# Fitting a minibinder to a HEPN protein surface

This site poses a problem of hydrophobic fit: its helices display tryptophan, tyrosine, methionine and branched aliphatic side chains among polar groups. A partner must cover the nonpolar surface without leaving those groups buried and unpaired. The target is an Apea-like HEPN domain-containing protein from Betaproteobacteria, and the partner is a 68-residue minibinder.

Target: MQNISSPPHPDYDDPKELYAFFGLAFYKANILEQGVVNLAVALMAQGNLGVTVGDINRLYDSFDTKTFGPVLRIAKERYSFTSEFSKKLDQALSYRNYLAHGFFKQHDINQMSEDGRKIMIDELIEIWMHLTEADRIIDEYWMSAWEANGITKEWITKQMNTYVDTTR

Starting design: MKFEDMPREEKIFYLLKYNFKNKSDEEIEKLAKEFAKMTPSEIFEILIKKYGKKEVNFFLFILLRVLD

Predicted starting complex, target first:
Amino acid sequence: MQNISSPPHPDYDDPKELYAFFGLAFYKANILEQGVVNLAVALMAQGNLGVTVGDINRLYDSFDTKTFGPVLRIAKERYSFTSEFSKKLDQALSYRNYLAHGFFKQHDINQMSEDGRKIMIDELIEIWMHLTEADRIIDEYWMSAWEANGITKEWITKQMNTYVDTTR
Amino acid sequence: MKFEDMPREEKIFYLLKYNFKNKSDEEIEKLAKEFAKMTPSEIFEILIKKYGKKEVNFFLFILLRVLD
């Protein structure tokens, strides 16, 4: 569970700080992507009565080859996000793609000066804050979806008793 | 014996065996002994390091929380 509302304070005088903040932002993008997978799996399991743990594992396996864009489309097909949050997720996808493919190209000159690197770090902080808030909301959604599916300690215990009985 | 009445090590054995259908009972037993006094988070972290994200997904962590 992530509860962080502000990033670490940058040391603008350290030239390596740029790469640290890039890593931090990109890490958050990866965490958000995993959160959307968790939600998509929970929603797909919810629509299929009698789902087993094996079925759930197969659902996770089906997402191993998918990037954030396809995963997000699947989640949107099954969950009624507010228009505002849906746009926030679209922007998050855009930021993820930007970090992966465009960030350093966009700032090829900026990275050569101290003032330019400050601009880059400030942009990374803005991106990080966006991704962190989206992730916080996604975590609430997938946790609620799993609870609504009835995946509780009691449910797990029942599944395990059935498994133990069939294995012995 | 019902799952909920088993010792913690045995509970871990069956949770791992259920999740890792391609691993031998001997391998699972060694892991269960190693994990007997660990939290679900510690177990999950070790399993990710050992087997990678292809074999270990977040649902295993949810299963392990029955141990809390």

All structures and effects on binding are computed from a model of the interface, not measured. Each trial mutates the working design, the best binder so far.

## 1. p.Leu63Tyr

When p.Leu63Tyr is introduced into the starting design, predicted binding improves. In binder helix 4, leucine touches target Val53 and Ile156. Tyrosine keeps Ile156 and trades Val53 for Trp155 and Met160. The ring plausibly covers more nonpolar surface, although the whole binder also shifts. The mutation is kept.

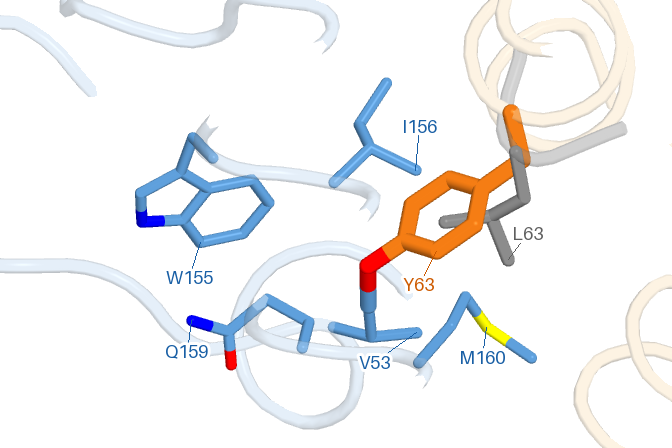
The p.Leu63Tyr site, old side chain gray and new orange, with target Val53, Trp155, Ile156 and Met160 in blue. Each close-up shows one of several predicted models, with close polar atoms joined by dashes; only those that persist from model to model count as bonds in the text.

## 2. p.Ile62Tyr

The p.Ile62Tyr variant's predicted affinity is maintained. This helix 4 residue exchanges target Trp146 for Ile156 as the binder repositions, so one hydrophobic contact may simply replace another. Isoleucine stays.

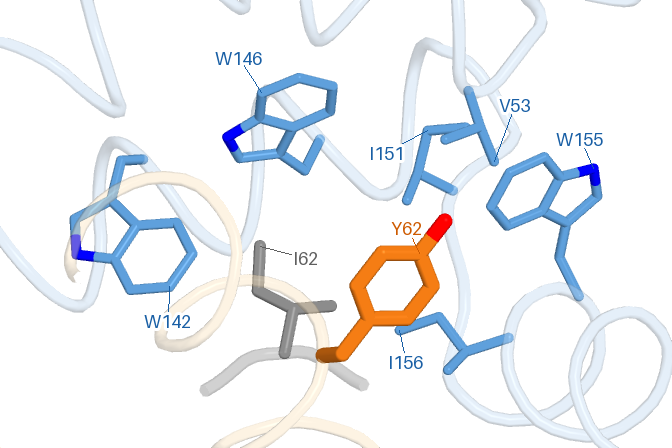
The p.Ile62Tyr site with target Trp142, Trp146, Ile151 and Ile156.

## 3. p.Phe3Val/p.Tyr18Phe/p.Ile62Tyr

Within the binder, p.Phe3Val/p.Tyr18Phe/p.Ile62Tyr decreases predicted affinity. Beforehand, binder Phe3 and Tyr18 both touch target Met160, and Ile62 touches target Trp146. The variant cannot be placed reliably, so contacts cannot apportion the loss. It is set aside.

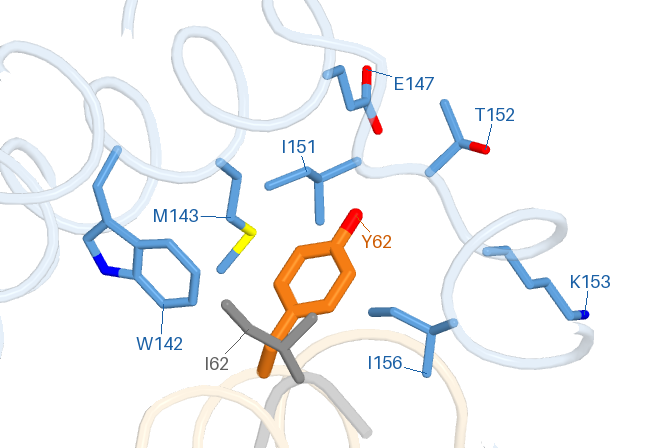
The p.Ile62Tyr site with target Trp142, Met143, Ile151 and Ile156.

## 4. p.Phe3Val

The p.Phe3Val variant is predicted to be a far worse binder than the working design. In the binder's N-terminal loop, Phe3 lies against target Met160, Asn161 and Val164, its backbone hydrogen-bonded to Asn161. This design may depend on the ring as an anchor, but the variant yields no trustworthy arrangement to inspect. Phenylalanine stays.

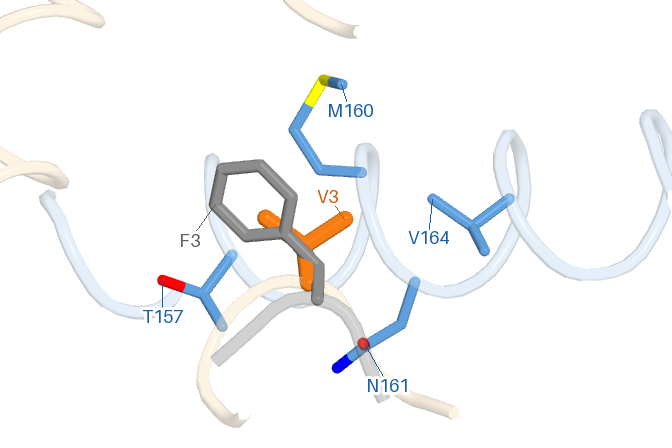
The p.Phe3Val variant laid onto the earlier design's pose, with target Thr157, Met160, Asn161 and Val164.

## 5. p.Lys17Arg

When p.Lys17Arg is introduced, computed binding is essentially unchanged. Either cationic side chain in binder helix 1 only grazes target Tyr163 and Thr167, apparently too lightly to matter. The mutation is not adopted.

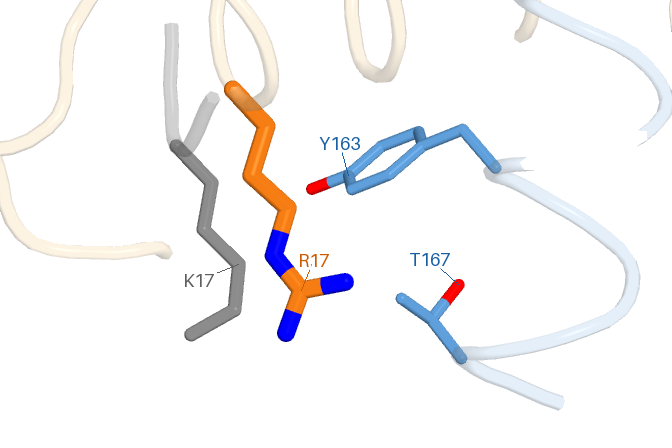
The p.Lys17Arg site with target Tyr163 and Thr167.

## 6. p.Tyr18Phe

The p.Tyr18Phe variant's modelled affinity holds level. The helix 1 ring still meets target Met160 and Tyr163 and adds Val53, suggesting that the hydroxyl contributes little. Tyrosine stays.

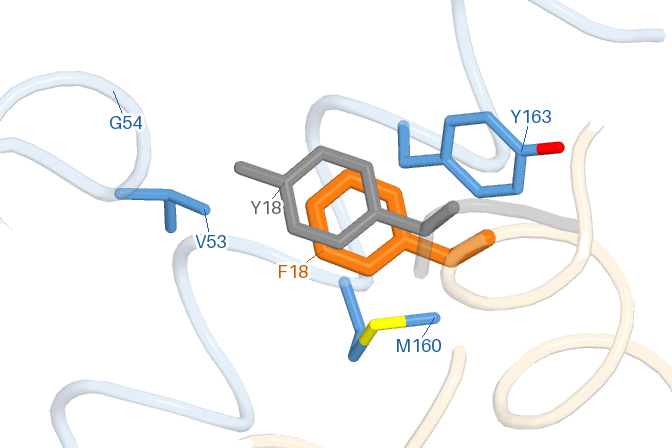
The p.Tyr18Phe site with target Val53, Met160 and Tyr163.

## 7. p.Tyr18Met

The p.Tyr18Met change does not appreciably alter predicted affinity. The flexible thioether reaches target Met160 and Tyr163 as the ring does, so nonpolar bulk seems sufficient without aromaticity. The working design stands.

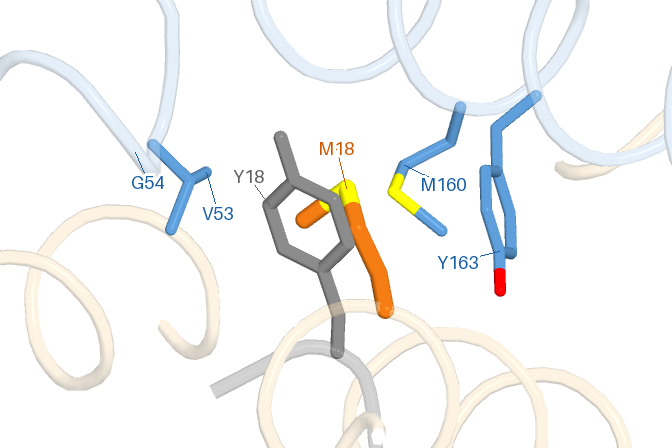
The p.Tyr18Met site with target Val53, Met160 and Tyr163.

## 8. p.Lys17Arg/p.Ile62Tyr/p.Tyr63Met

The p.Lys17Arg/p.Ile62Tyr/p.Tyr63Met variant is predicted to be a far better binder than the working design. Where Ile62 meets only target Trp146, Tyr62 also reaches Met143 and Ile156 and hydrogen-bonds to the Ile151 backbone. Binder Met63 keeps target Ile156 and Met160 but releases Trp155, while binder Arg17 remains peripheral.

Since p.Ile62Tyr alone is neutral in trial 2, a slimmer, more flexible neighbour may let its ring settle, though this trial cannot separate the contributions. All three mutations are carried forward.

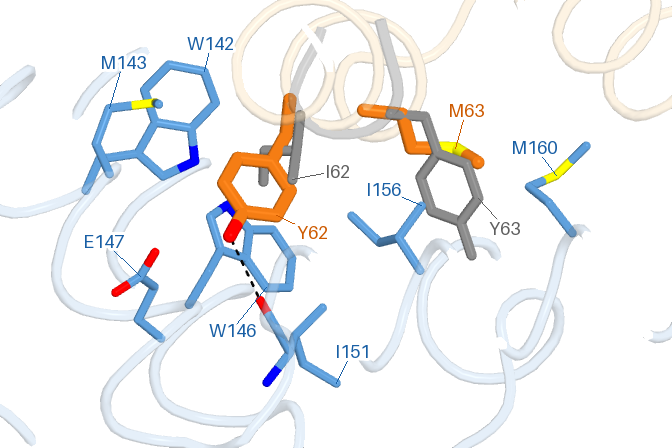
The p.Ile62Tyr/p.Tyr63Met sites with target Met143, Trp146, Ile151, Ile156 and Met160.

## 9. p.Phe58Asn

When p.Phe58Asn is introduced, predicted binding weakens. Early in binder helix 4, phenylalanine spans target Gln34, Asn38 and Tyr60, whereas asparagine meets Asn38 and Trp142. Binder Phe59 also loses target Trp155. Despite the nearby amides, this patch seems to prefer a broad nonpolar face. Phenylalanine stays.

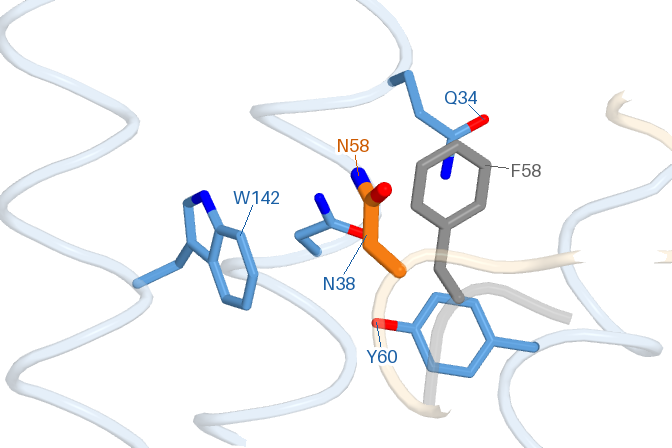
The p.Phe58Asn site with target Gln34, Asn38, Tyr60 and Trp142.

## 10. p.Tyr62Ile

The p.Tyr62Ile variant's predicted affinity falls sharply. Isoleucine retains target Trp146 but forfeits Met143, Ile156 and the hydrogen bond to Ile151. This reversion isolates binder Tyr62 as important to the working design, and tyrosine is retained.

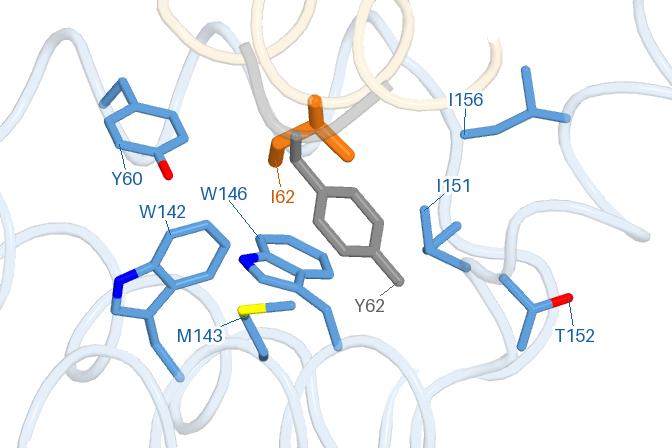
The p.Tyr62Ile site with target Met143, Trp146, Ile151 and Ile156.

## 11. p.Tyr18Phe

Within the current binder, p.Tyr18Phe leaves computed affinity about the same. Both rings rest against target Val53, Met160 and Tyr163, again implying a dispensable hydroxyl. The mutation is not kept.

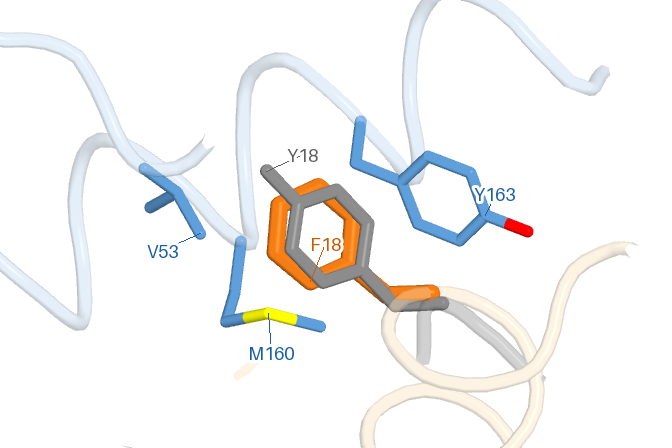
The p.Tyr18Phe site with target Val53, Met160 and Tyr163.

## 12. p.Phe58Leu/p.Phe61Arg/p.Arg65Gln

The p.Phe58Leu/p.Phe61Arg/p.Arg65Gln variant is expected to be a worse binder than the working design. Along binder helix 4, Leu58 keeps target Gln34 and Tyr60 but loses Asn38. Arg61 preserves the contact with target Trp142 and adds salt bridges to Asp135 and Asp139. Gln65 still touches target Met143 but gives up arginine's bridge to Asp139.

Ion pairs carry a desolvation cost and may not repay the lost aromatic surface, although no single mutation can be blamed. None is kept.

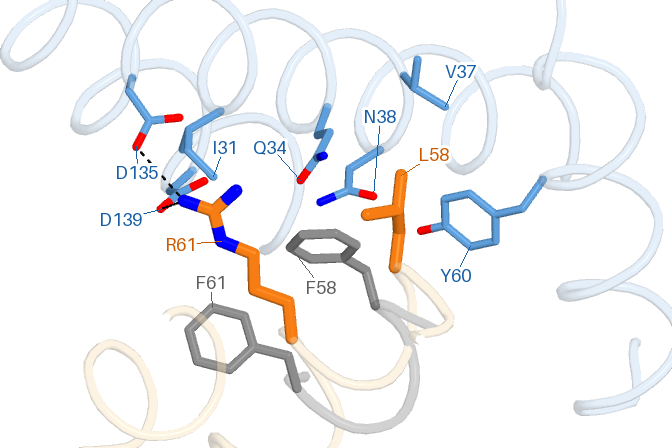
The p.Phe58Leu/p.Phe61Arg sites with target Gln34, Asn38, Tyr60, Asp135 and Asp139.

## 13. p.Tyr62Leu

When p.Tyr62Leu is introduced, modelled binding weakens greatly. Like isoleucine, leucine holds only target Trp146. Hydrophobicity alone appears inadequate, as neither isomer has tyrosine's reach or a hydroxyl for the target's Ile151 backbone. Tyrosine stays.

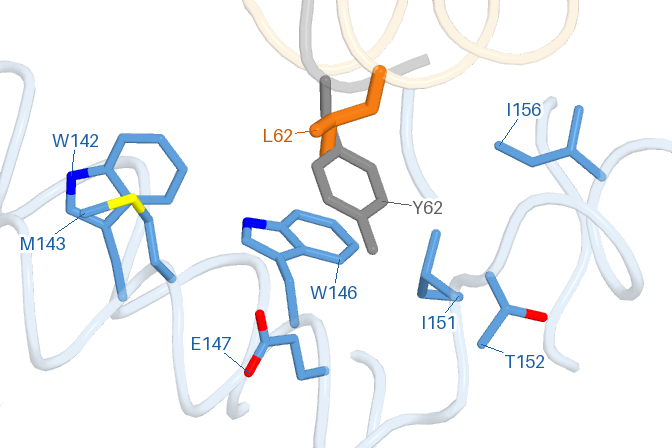
The p.Tyr62Leu site with target Met143, Trp146, Ile151 and Ile156.

## 14. p.Lys2Ile

The p.Lys2Ile variant's predicted affinity is maintained. Charged or nonpolar, this binder loop residue merely brushes target Asn161, which probably explains the indifference. Lysine stays.

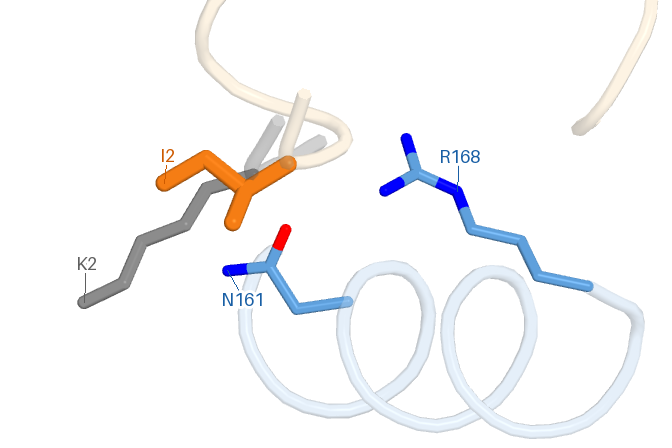
The p.Lys2Ile site with target Asn161 and Arg168.

## 15. p.Phe3Val

Within the current binder, p.Phe3Val increases predicted affinity. Valine preserves the contact with target Met160 and the backbone hydrogen bond to Asn161, and now also nestles against Asn161. Elsewhere, binder Phe58 gains target Trp142 and binder Val66 gains target Ile156, while binder Arg65 loses its salt bridge.

The same mutation is strongly unfavorable in trial 4. Perhaps the remodelled helix 4 now secures the complex, freeing the loop from its need for a ring. Valine is carried forward.

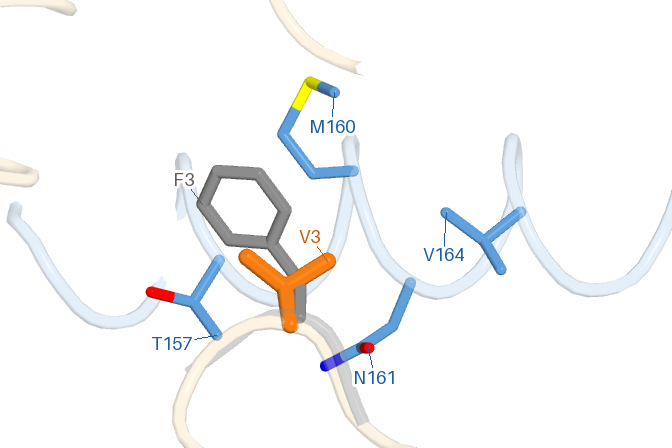
The p.Phe3Val site with target Thr157, Met160, Asn161 and Val164.

## 16. p.Tyr18Met/p.Phe59Arg/p.Met63Trp

The p.Tyr18Met/p.Phe59Arg/p.Met63Trp variant is predicted to be a far worse binder than the working design. In helix 4, Phe59 sits among target Val53, Ile56, Trp146 and Ile151. Arginine leaves them to hydrogen-bond with target Asn57 and lie against Tyr60. Binder Met18 loses target Val53, and Trp63 spreads beyond target Ile156 to Val53, Trp155 and Gln159.

Vacating the hydrophobic cluster is a likely cost, and bulk beside binder Tyr62 may be another, but neither is isolated. The variant is discarded.

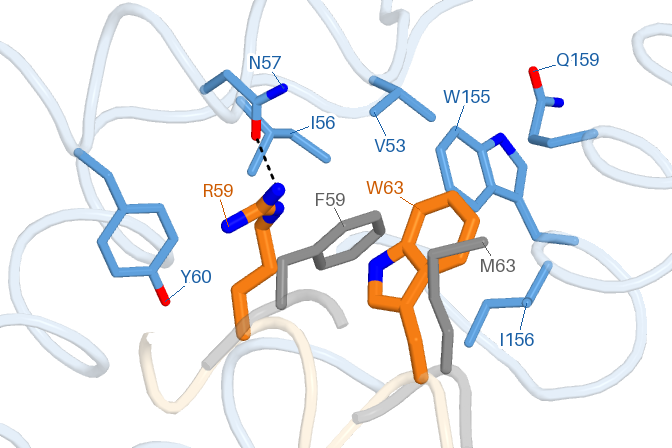
The p.Phe59Arg/p.Met63Trp sites with target Val53, Ile56, Asn57, Tyr60, Trp155 and Ile156.

## What the target asks of a binder

The best design, from trial 15, carries p.Phe3Val/p.Lys17Arg/p.Ile62Tyr/p.Leu63Met and is predicted to bind far better than the start.

Final design: MKVEDMPREEKIFYLLRYNFKNKSDEEIEKLAKEFAKMTPSEIFEILIKKYGKKEVNFFLFYMLRVLD

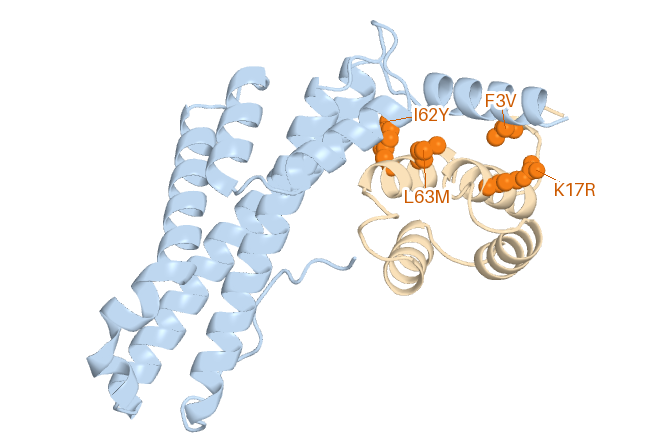
The final complex, target pale blue and binder pale orange, with side chains that differ from the start as orange spheres.

The predictions favor an aromatic face on binder helix 4: Phe58 across target Gln34, Asn38 and Tyr60, Phe59 in the cluster around target Ile56, and Tyr62 against target Trp146 with a hydrogen bond to the Ile151 backbone. That tyrosine's advantage appears with flexible methionine at binder position 63, and is absent in the trial with tyrosine there.

Near target Met160, binder position 18 accepts tyrosine, phenylalanine or methionine, while position 3 favors valine only in the later background. Positions 2 and 17 tolerate the substitutions tried. The predictions disfavor leucine or isoleucine in place of a seated Tyr62, a small amide at 58, and combinations that trade helix 4 rings for arginine, even when new polar contacts form.